Researcher: The target is a bacterial DUF309 domain-containing protein, possibly just one domain of it. The site is a largely helical surface bordered by the N-terminal loop, and the binder is a nanobody, numbered sequentially along its chain.

Target sequence: MSAPVPTTDPGFPAQWLELAEGICERFYEEFPDHDERYGERGRAYCAHDNAYLVAWLVDALGLAGHASFARNVSWLRGLLEARNFPMEAFRRNLTLVGDAVTRVRPDDAETIARLVAAAGES

Starting nanobody: QVQLVESGGGLVQVGGSLRLSCVVSGSKIFGLEMGWYRQAPGKRREMVADIDFLGSTKYAGSVKGRFTISRDNAKKTSYLQMNNVKPEDTGVYYCRLEYYDDYWGQGTQVTVSS

Structure prediction before any mutation:
Amino acid sequence: MSAPVPTTDPGFPAQWLELAEGICERFYEEFPDHDERYGERGRAYCAHDNAYLVAWLVDALGLAGHASFARNVSWLRGLLEARNFPMEAFRRNLTLVGDAVTRVRPDDAETIARLVAAAGES
Amino acid sequence: QVQLVESGGGLVQVGGSLRLSCVVSGSKIFGLEMGWYRQAPGKRREMVADIDFLGSTKYAGSVKGRFTISRDNAKKTSYLQMNNVKPEDTGVYYCRLEYYDDYWGQGTQVTVSS
Repeated sequence: MSAPVPTTDPGFPAQWLELAEGICERFYEEFPDHDERYGERGRAYCAHDNAYLVAWLVDALGLAGHASFARNVSWLRGLLEARNFPMEAFRRNLTLVGDAVTRVRPDDAETIARLVAAAGES
Repeated sequence: QVQLVESGGGLVQVGGSLRLSCVVSGSKIFGLEMGWYRQAPGKRREMVADIDFLGSTKYAGSVKGRFTISRDNAKKTSYLQMNNVKPEDTGVYYCRLEYYDDYWGQGTQVTVSS
């Protein structure tokens, strides 16, 4: 019996992973000191966490309902805040998430802006 | 809060196969890395296999080619497929999740008998 080839199922489309990569490229352009502060592992967390943020925003536009985004963001904010991650950078990251999802869902731009703004205030 | 529950352990004959599962609950995110560790009586806990969120894997030399780690991010579940097991594989198998902190399950016993 041959061993199966290892695979990963990220639980969201490959497109969301691609968006997360782009968000992180822009984030590190705007906050270049984070490479020193958080090292190589910080970039891995950026890609990982932003894949979830994209998925959460897309889900909120559909069956999960609008309030779900703010709830999920609040959970992540609490985790990062407890570890002294800068909240200005977190709020900017949310805006980048909104921008990225708007590019693939332009008809939802107004709703996305409201959801991102509400999540940033909570 | 975050809880890891292992299952699938038990008695298996030498040369046989067993599949372990680890389900993560209490987190909205599965995690950056998942791993499996094992501990035989009187020995230190040792890494068996590790898998990151994109599917990159690492294995202990003693299990390479026999064990396979995988993860299902949607189900927040990690798997360890153990093939061609040996008596040396006997021990308590612990699931590990890394996401800013380390989280551990309580372990599941695997006993390889002849």

How do they meet?

Modeller: All structures and outcomes here are computed predictions, not laboratory measurements. In CDR1, the nanobody's Lys28, Ile29 and Leu32 lie against a target surface that includes His48, Tyr52, Trp56 and Trp75. Its CDR2 residue Phe53 touches target Ala47 and His48. In CDR3, Tyr99 and Tyr100 hydrogen-bond to target Asp49, while Glu98 and Asp101 pair with target Arg41 and Arg83, respectively.

Researcher: What happens in the first trial, Ile29Val/Tyr59Trp?

Modeller: The pair is predicted to stabilize the complex and becomes the working design. Though smaller, Val29 keeps isoleucine's contacts with target His48, Tyr52, Trp56 and Trp75. Position 59, in CDR2, makes no lasting contact either way, and nanobody Leu54 gains target Leu17. These modest differences don't reveal which mutation helps.

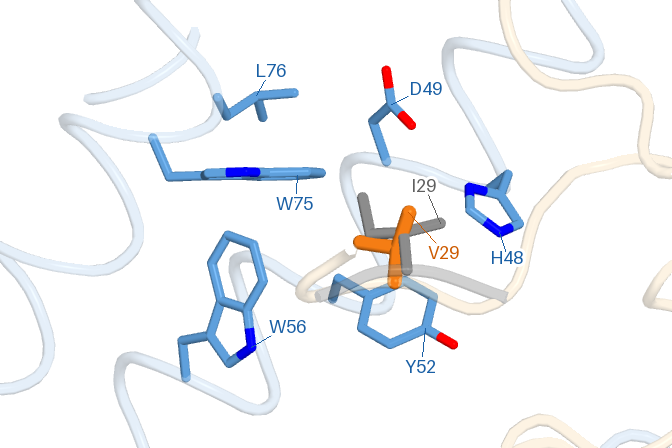
Ile29Val near target His48, Tyr52, Trp56 and Trp75, with the old side chain gray, the new one orange and target residues blue. Dashes in these pictures mark polar contacts in a single prediction; the discussion ignores those that don't recur across predictions.

Researcher: And Gly31Pro/Tyr99Trp?

Modeller: That is predicted to destabilize the complex strongly. In CDR1, Pro31 loses glycine's backbone hydrogen bond to target His48. Trp99 still bonds to target Asp49, but leaves Tyr45, and the nanobody shifts. Either proline's rigidity or tryptophan's bulk could be responsible.

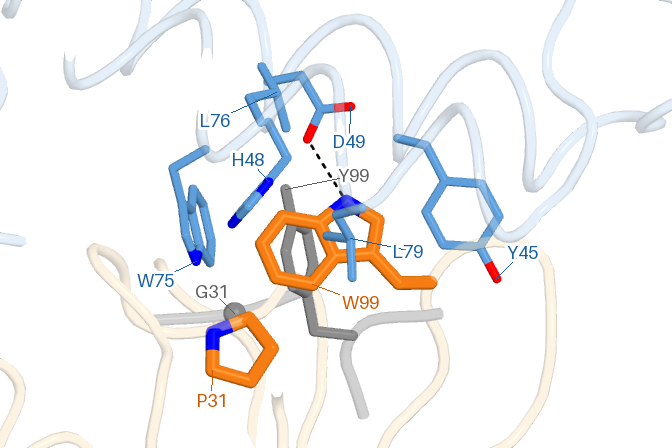
Gly31Pro/Tyr99Trp near target Tyr45, His48, Asp49 and Trp75.

Researcher: What about Phe30Tyr/Ile51Pro?

Modeller: Strong destabilization is predicted, with no reliable placement of the nanobody. Phe30 has a backbone hydrogen bond to target Tyr52, while Ile51 in CDR2 has no persistent contact. Proline might disrupt the nanobody's own strand, but there are no new contacts to judge from.

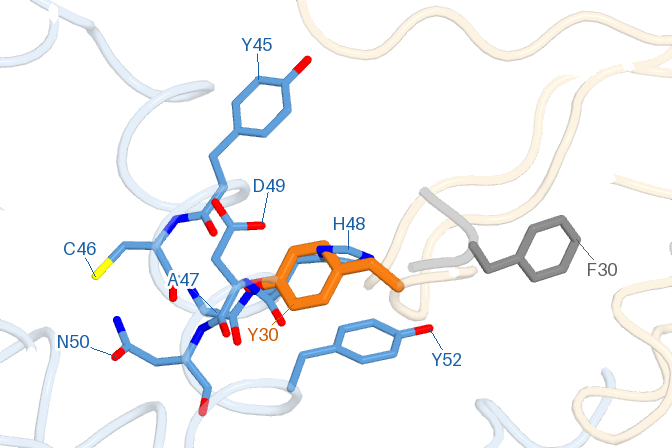
Phe30Tyr laid onto the earlier design's pose, near target His48, Asp49 and Tyr52.

Researcher: How does Ser27Asp/Tyr100Arg fare?

Modeller: It is expected to destabilize the complex. In CDR1, Asp27 leans more on target Trp75 than serine does. Arg100 forms a salt bridge with target Asp49, but loses tyrosine's contact with Leu79, and the pose moves. A charge pair may be poor compensation for an aromatic ring among leucines.

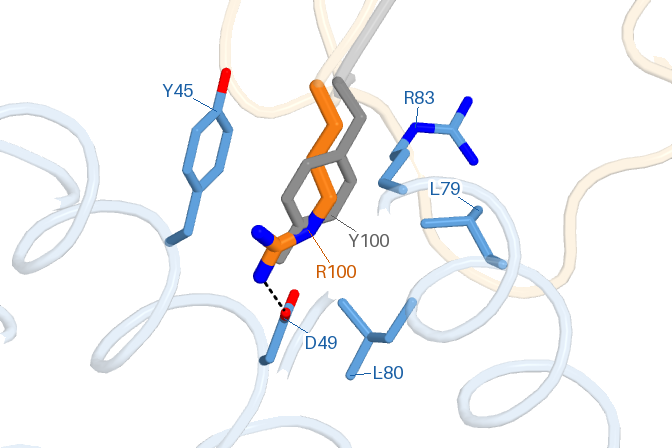
Tyr100Arg near target Tyr45, Asp49, Leu79, Leu80 and Arg83.

Researcher: What does Lys28Trp/Leu54Ile do?

Modeller: The prediction is a less stable complex. Lys28 hydrogen-bonds to target Asn72 and rests on Trp56 and Trp75, whereas Trp28 only grazes Trp75. As the nanobody shifts, its Val29 loses much of its packing. Ile54 keeps target Leu17, so position 28 is the likelier cause.

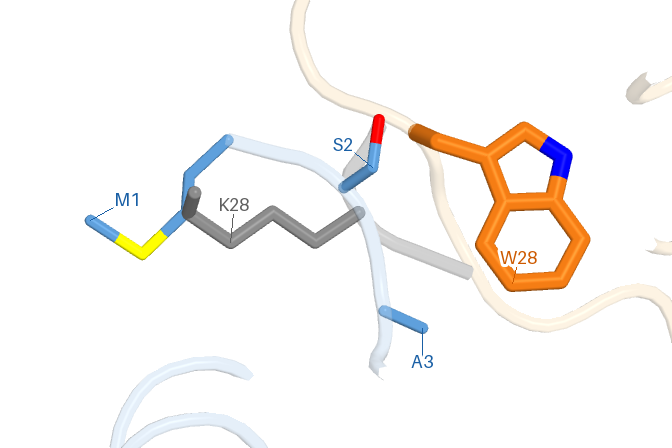
Lys28Trp with the old binder laid onto the new pose, near target Met1, Ser2 and Ala3.

Researcher: And Glu33Val/Met34Val, in CDR1?

Modeller: These are predicted to stabilize the complex, and both join the working design. Val33 gives up glutamate's salt bridge to target Arg41, and position 34 stays off the interface. The nanobody's framework Asn73 gains target Phe12 and its Tyr100 settles against Asp49, but backbone hydrogen bonds from its residues 30 and 31 disappear. The contacts don't clearly explain the gain.

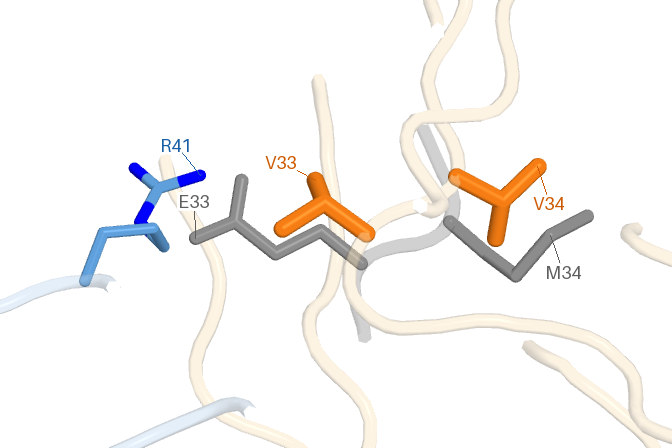
Glu33Val/Met34Val with target Arg41.

Researcher: What comes of Phe53Arg/Leu54Phe?

Modeller: Together they destabilize the modelled complex. Phe53 now sits against target Phe12 and His48, and Arg53 keeps only His48. Phe54 loses leucine's light touch on target Leu17. A charged side chain probably suits this fairly nonpolar patch less than a ring does.

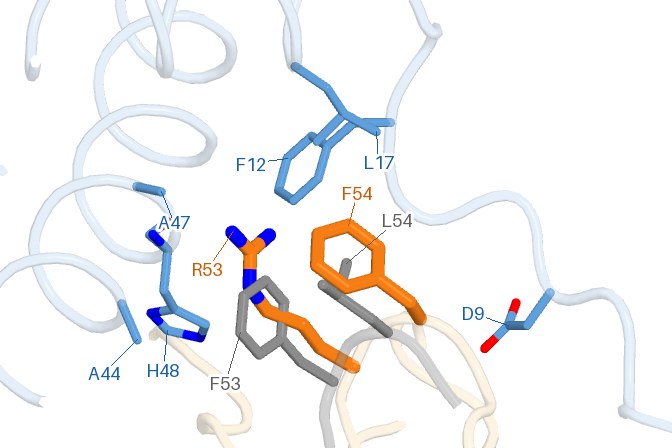
Phe53Arg/Leu54Phe near target Phe12, Leu17 and His48.

Researcher: And Leu32Met/Leu54Ala?

Modeller: A loss of stability is predicted. Met32 meets target Ala44, Tyr45 and His48 just as leucine does, while Ala54 no longer reaches Leu17. Methionine's flexibility or alanine's small size might matter, but the contacts say little.

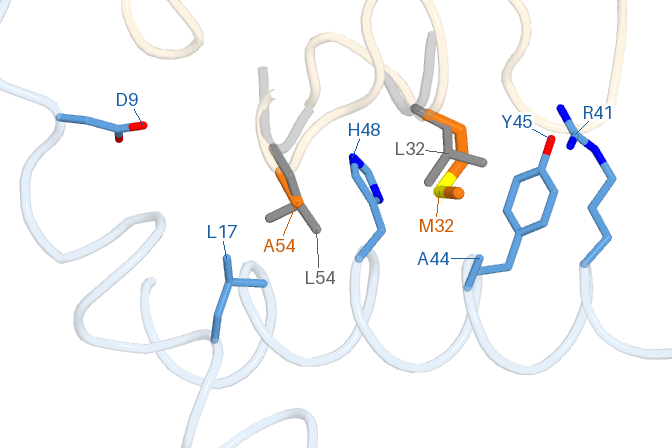
Leu32Met/Leu54Ala near target Leu17, Ala44, Tyr45 and His48.

Researcher: How about Lys28Tyr/Tyr100Arg?

Modeller: The complex is predicted to be greatly destabilized. Tyr28 leaves target Asn72 and Trp75 for Tyr52 and the N-terminal loop. Arg100 touches only target Leu79, losing tyrosine's hydrogen bonds to Tyr45 and Asp49. With both ends of the interface altered, the nanobody sits differently.

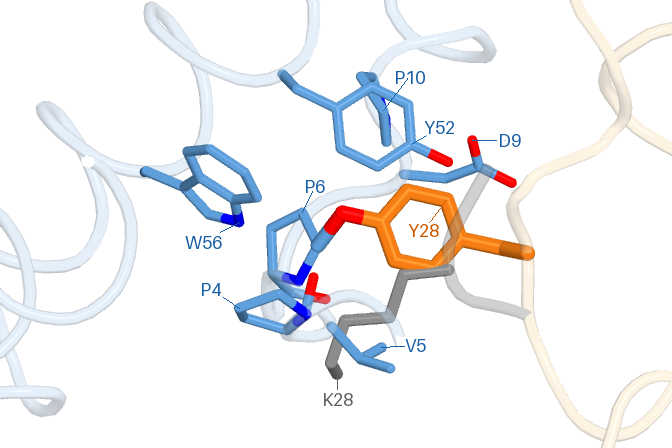
Lys28Tyr with the old binder laid onto the new pose, near target Val5, Pro6, Pro10 and Tyr52.

Researcher: What does Phe53Val/Leu54Ile give?

Modeller: It gives a predicted drop in stability. Val53 retains target His48 but loses Phe12, and Ile54 trades a faint contact with target Leu17 for Pro6. Valine is nonpolar, so position 53 may need reach as well as hydrophobicity.

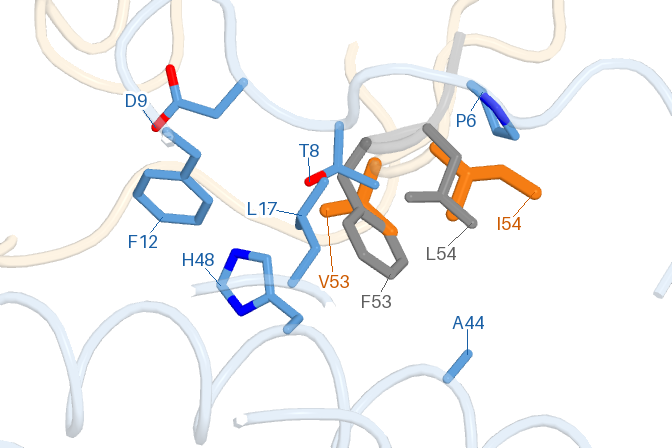
Phe53Val/Leu54Ile near target Pro6, Phe12, Leu17 and His48.

Researcher: And Tyr99Phe/Asp101Ile, in CDR3?

Modeller: This trial is predicted to destabilize the complex severely. Phe99 preserves most of the ring's packing but has no hydroxyl to offer target Asp49. Ile101 cannot form aspartate's salt bridge with target Arg83, and the pose changes. Both polar links plausibly position the loop, though their effects can't be separated.

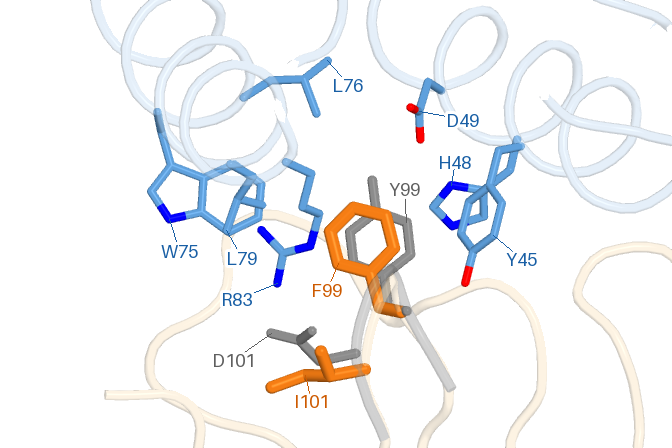
Tyr99Phe/Asp101Ile near target Tyr45, Asp49, Trp75 and Arg83.

Researcher: What happens with Lys28Tyr/Val29Pro?

Modeller: A large destabilization is expected. Tyr28 keeps target Trp75 but loses the bond to Asn72, while Pro29 holds Tyr52 and Trp75 but lets go of His48 and Trp56. The nanobody moves, and its Tyr99 leaves target Tyr45. Reshaping CDR1 seems to disturb CDR3 too.

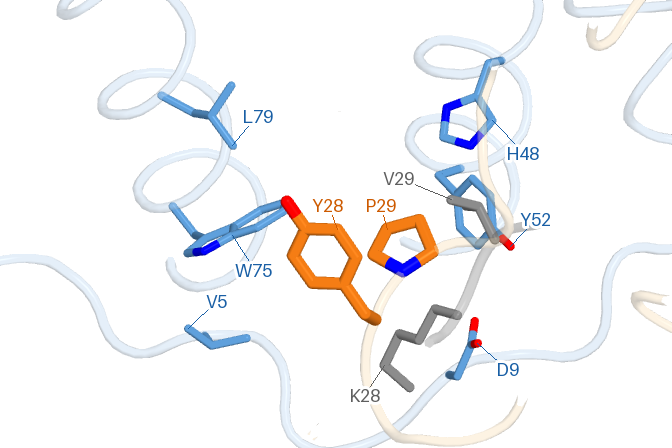
Lys28Tyr/Val29Pro with the old binder laid onto the new pose, near target His48, Tyr52 and Trp75.

Researcher: And Phe30Leu/Phe53Trp?

Modeller: The prediction is a more stable complex, so the working design takes both. Trp53 keeps target Phe12 and His48 and extends to Leu17, Ala47 and Ala51, although nanobody Asn73 loses the N-terminal loop. Leu30, like phenylalanine, only brushes target Tyr52. The larger ring filling a nonpolar patch is the likely explanation, though it isn't tested alone.

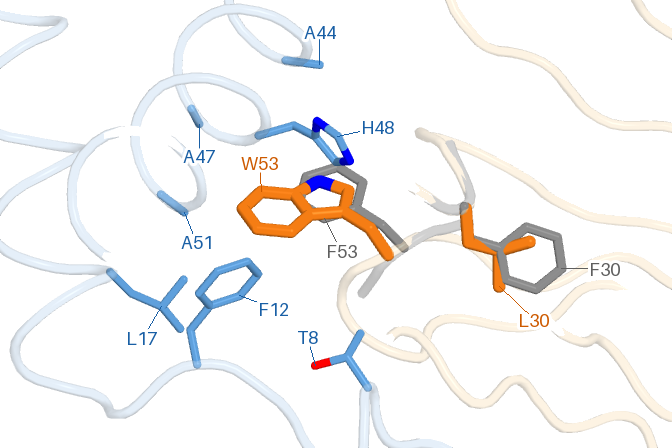
Phe30Leu/Phe53Trp near target Phe12, Leu17, Ala47, His48 and Ala51.

Researcher: What does Lys28Tyr/Tyr100Arg do on this background?

Modeller: Again it is predicted to destabilize the complex strongly. Arg100 pairs with target Asp49 but loses Leu79. Tyr28 abandons target Asn72 and Trp75 for Ala3, and in the shifted pose nanobody Val29 comes away from His48, Tyr52 and Trp56. The new salt bridge apparently cannot offset those losses.

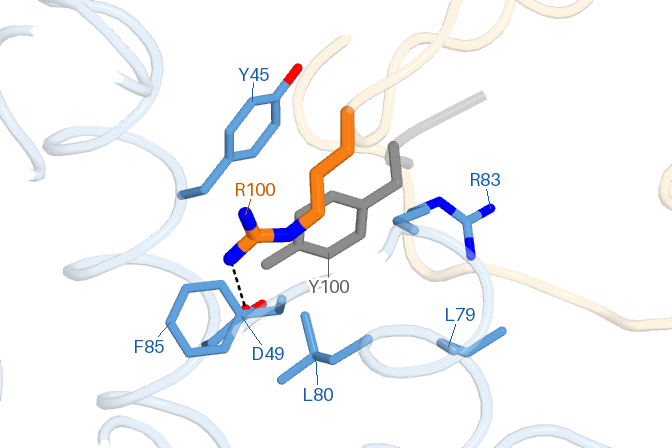
Tyr100Arg near target Tyr45, Asp49, Leu80 and Arg83.

Researcher: And Lys28Tyr/Trp53Phe?

Modeller: Predicted stability falls. Tyr28 lies against target Trp56, Asn72 and Trp75, but without lysine's hydrogen bond, and the pose shifts. Phe53 keeps target Ala47 and His48 while giving up Phe12, Leu17 and Ala51. That fits a preference for tryptophan, although either mutation could contribute.

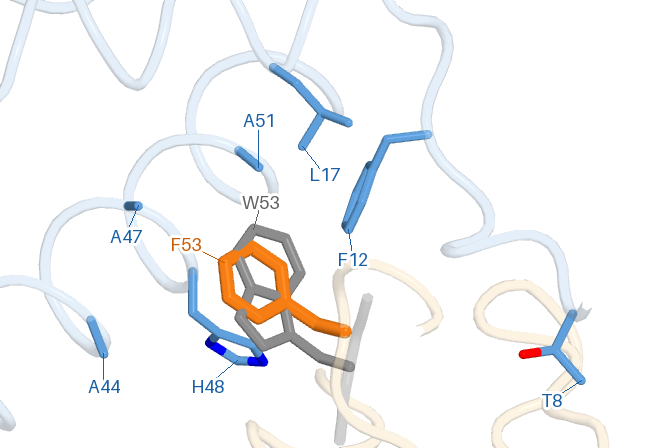
Trp53Phe near target Phe12, Leu17, Ala47, His48 and Ala51.

Researcher: What about Asp52Thr/Tyr103Gly?

Modeller: They are predicted to destabilize the complex greatly, leaving no trustworthy binding pose. The nanobody's Asp52, in CDR2, has no stable target contact, and its Tyr103, in CDR3, only skims target Arg83. Contacts don't account for the result, though these residues may support the loops' shapes.

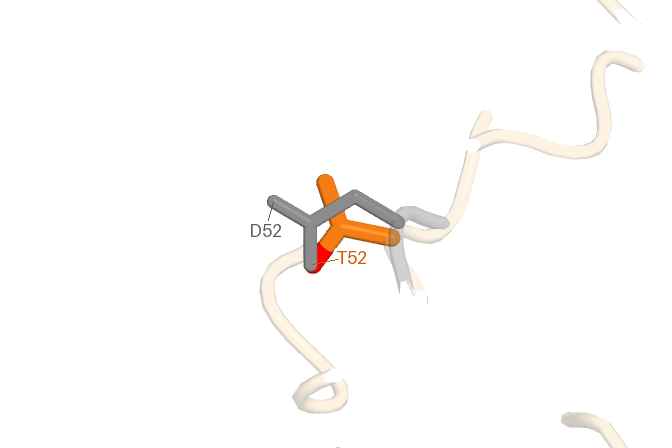
Asp52Thr laid onto the earlier design's pose, with no target residue close enough to draw.

Researcher: Which design is best overall?

Modeller: The one carrying Ile29Val/Phe30Leu/Glu33Val/Met34Val/Phe53Trp/Tyr59Trp. It is predicted to form a much more stable complex than the starting nanobody, with a confidently modelled interface.

Final nanobody: QVQLVESGGGLVQVGGSLRLSCVVSGSKVLGLVVGWYRQAPGKRREMVADIDWLGSTKWAGSVKGRFTISRDNAKKTSYLQMNNVKPEDTGVYYCRLEYYDDYWGQGTQVTVSS

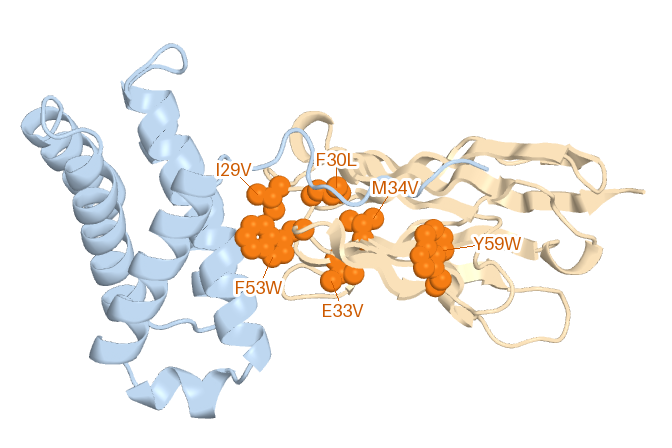
The whole final complex, with the target pale blue, the binder pale orange and side chains that differ from the start as orange spheres.

Researcher: So what does this target want from a binder?

Modeller: The predictions favor nonpolar packing around target His48, framed by polar links. In CDR1, that means lysine at 28 to reach target Asn72, a compact branched residue at 29 against Tyr52, Trp56 and Trp75, and leucine at 32 beside Ala44 and Tyr45. In CDR2, it means a large aromatic at 53, preferably tryptophan, spanning target Phe12, Leu17, Ala47 and Ala51. In CDR3, tyrosines at 99 and 100 combine ring packing with hydrogen bonds to target Asp49, and acids at 98 and 101 meet target Arg41 and Arg83. The acid at binder position 33 appears dispensable.

Because the mutations come in pairs, the warnings are inferences. The predictions argue against aromatics at binder position 28, arginine or valine at 53, replacing Leu54 or either of Tyr99 and Tyr100, and proline at 29, 31 or 51. They also counsel care with the binder's Asp52 and Tyr103, which may matter despite having little contact with the target.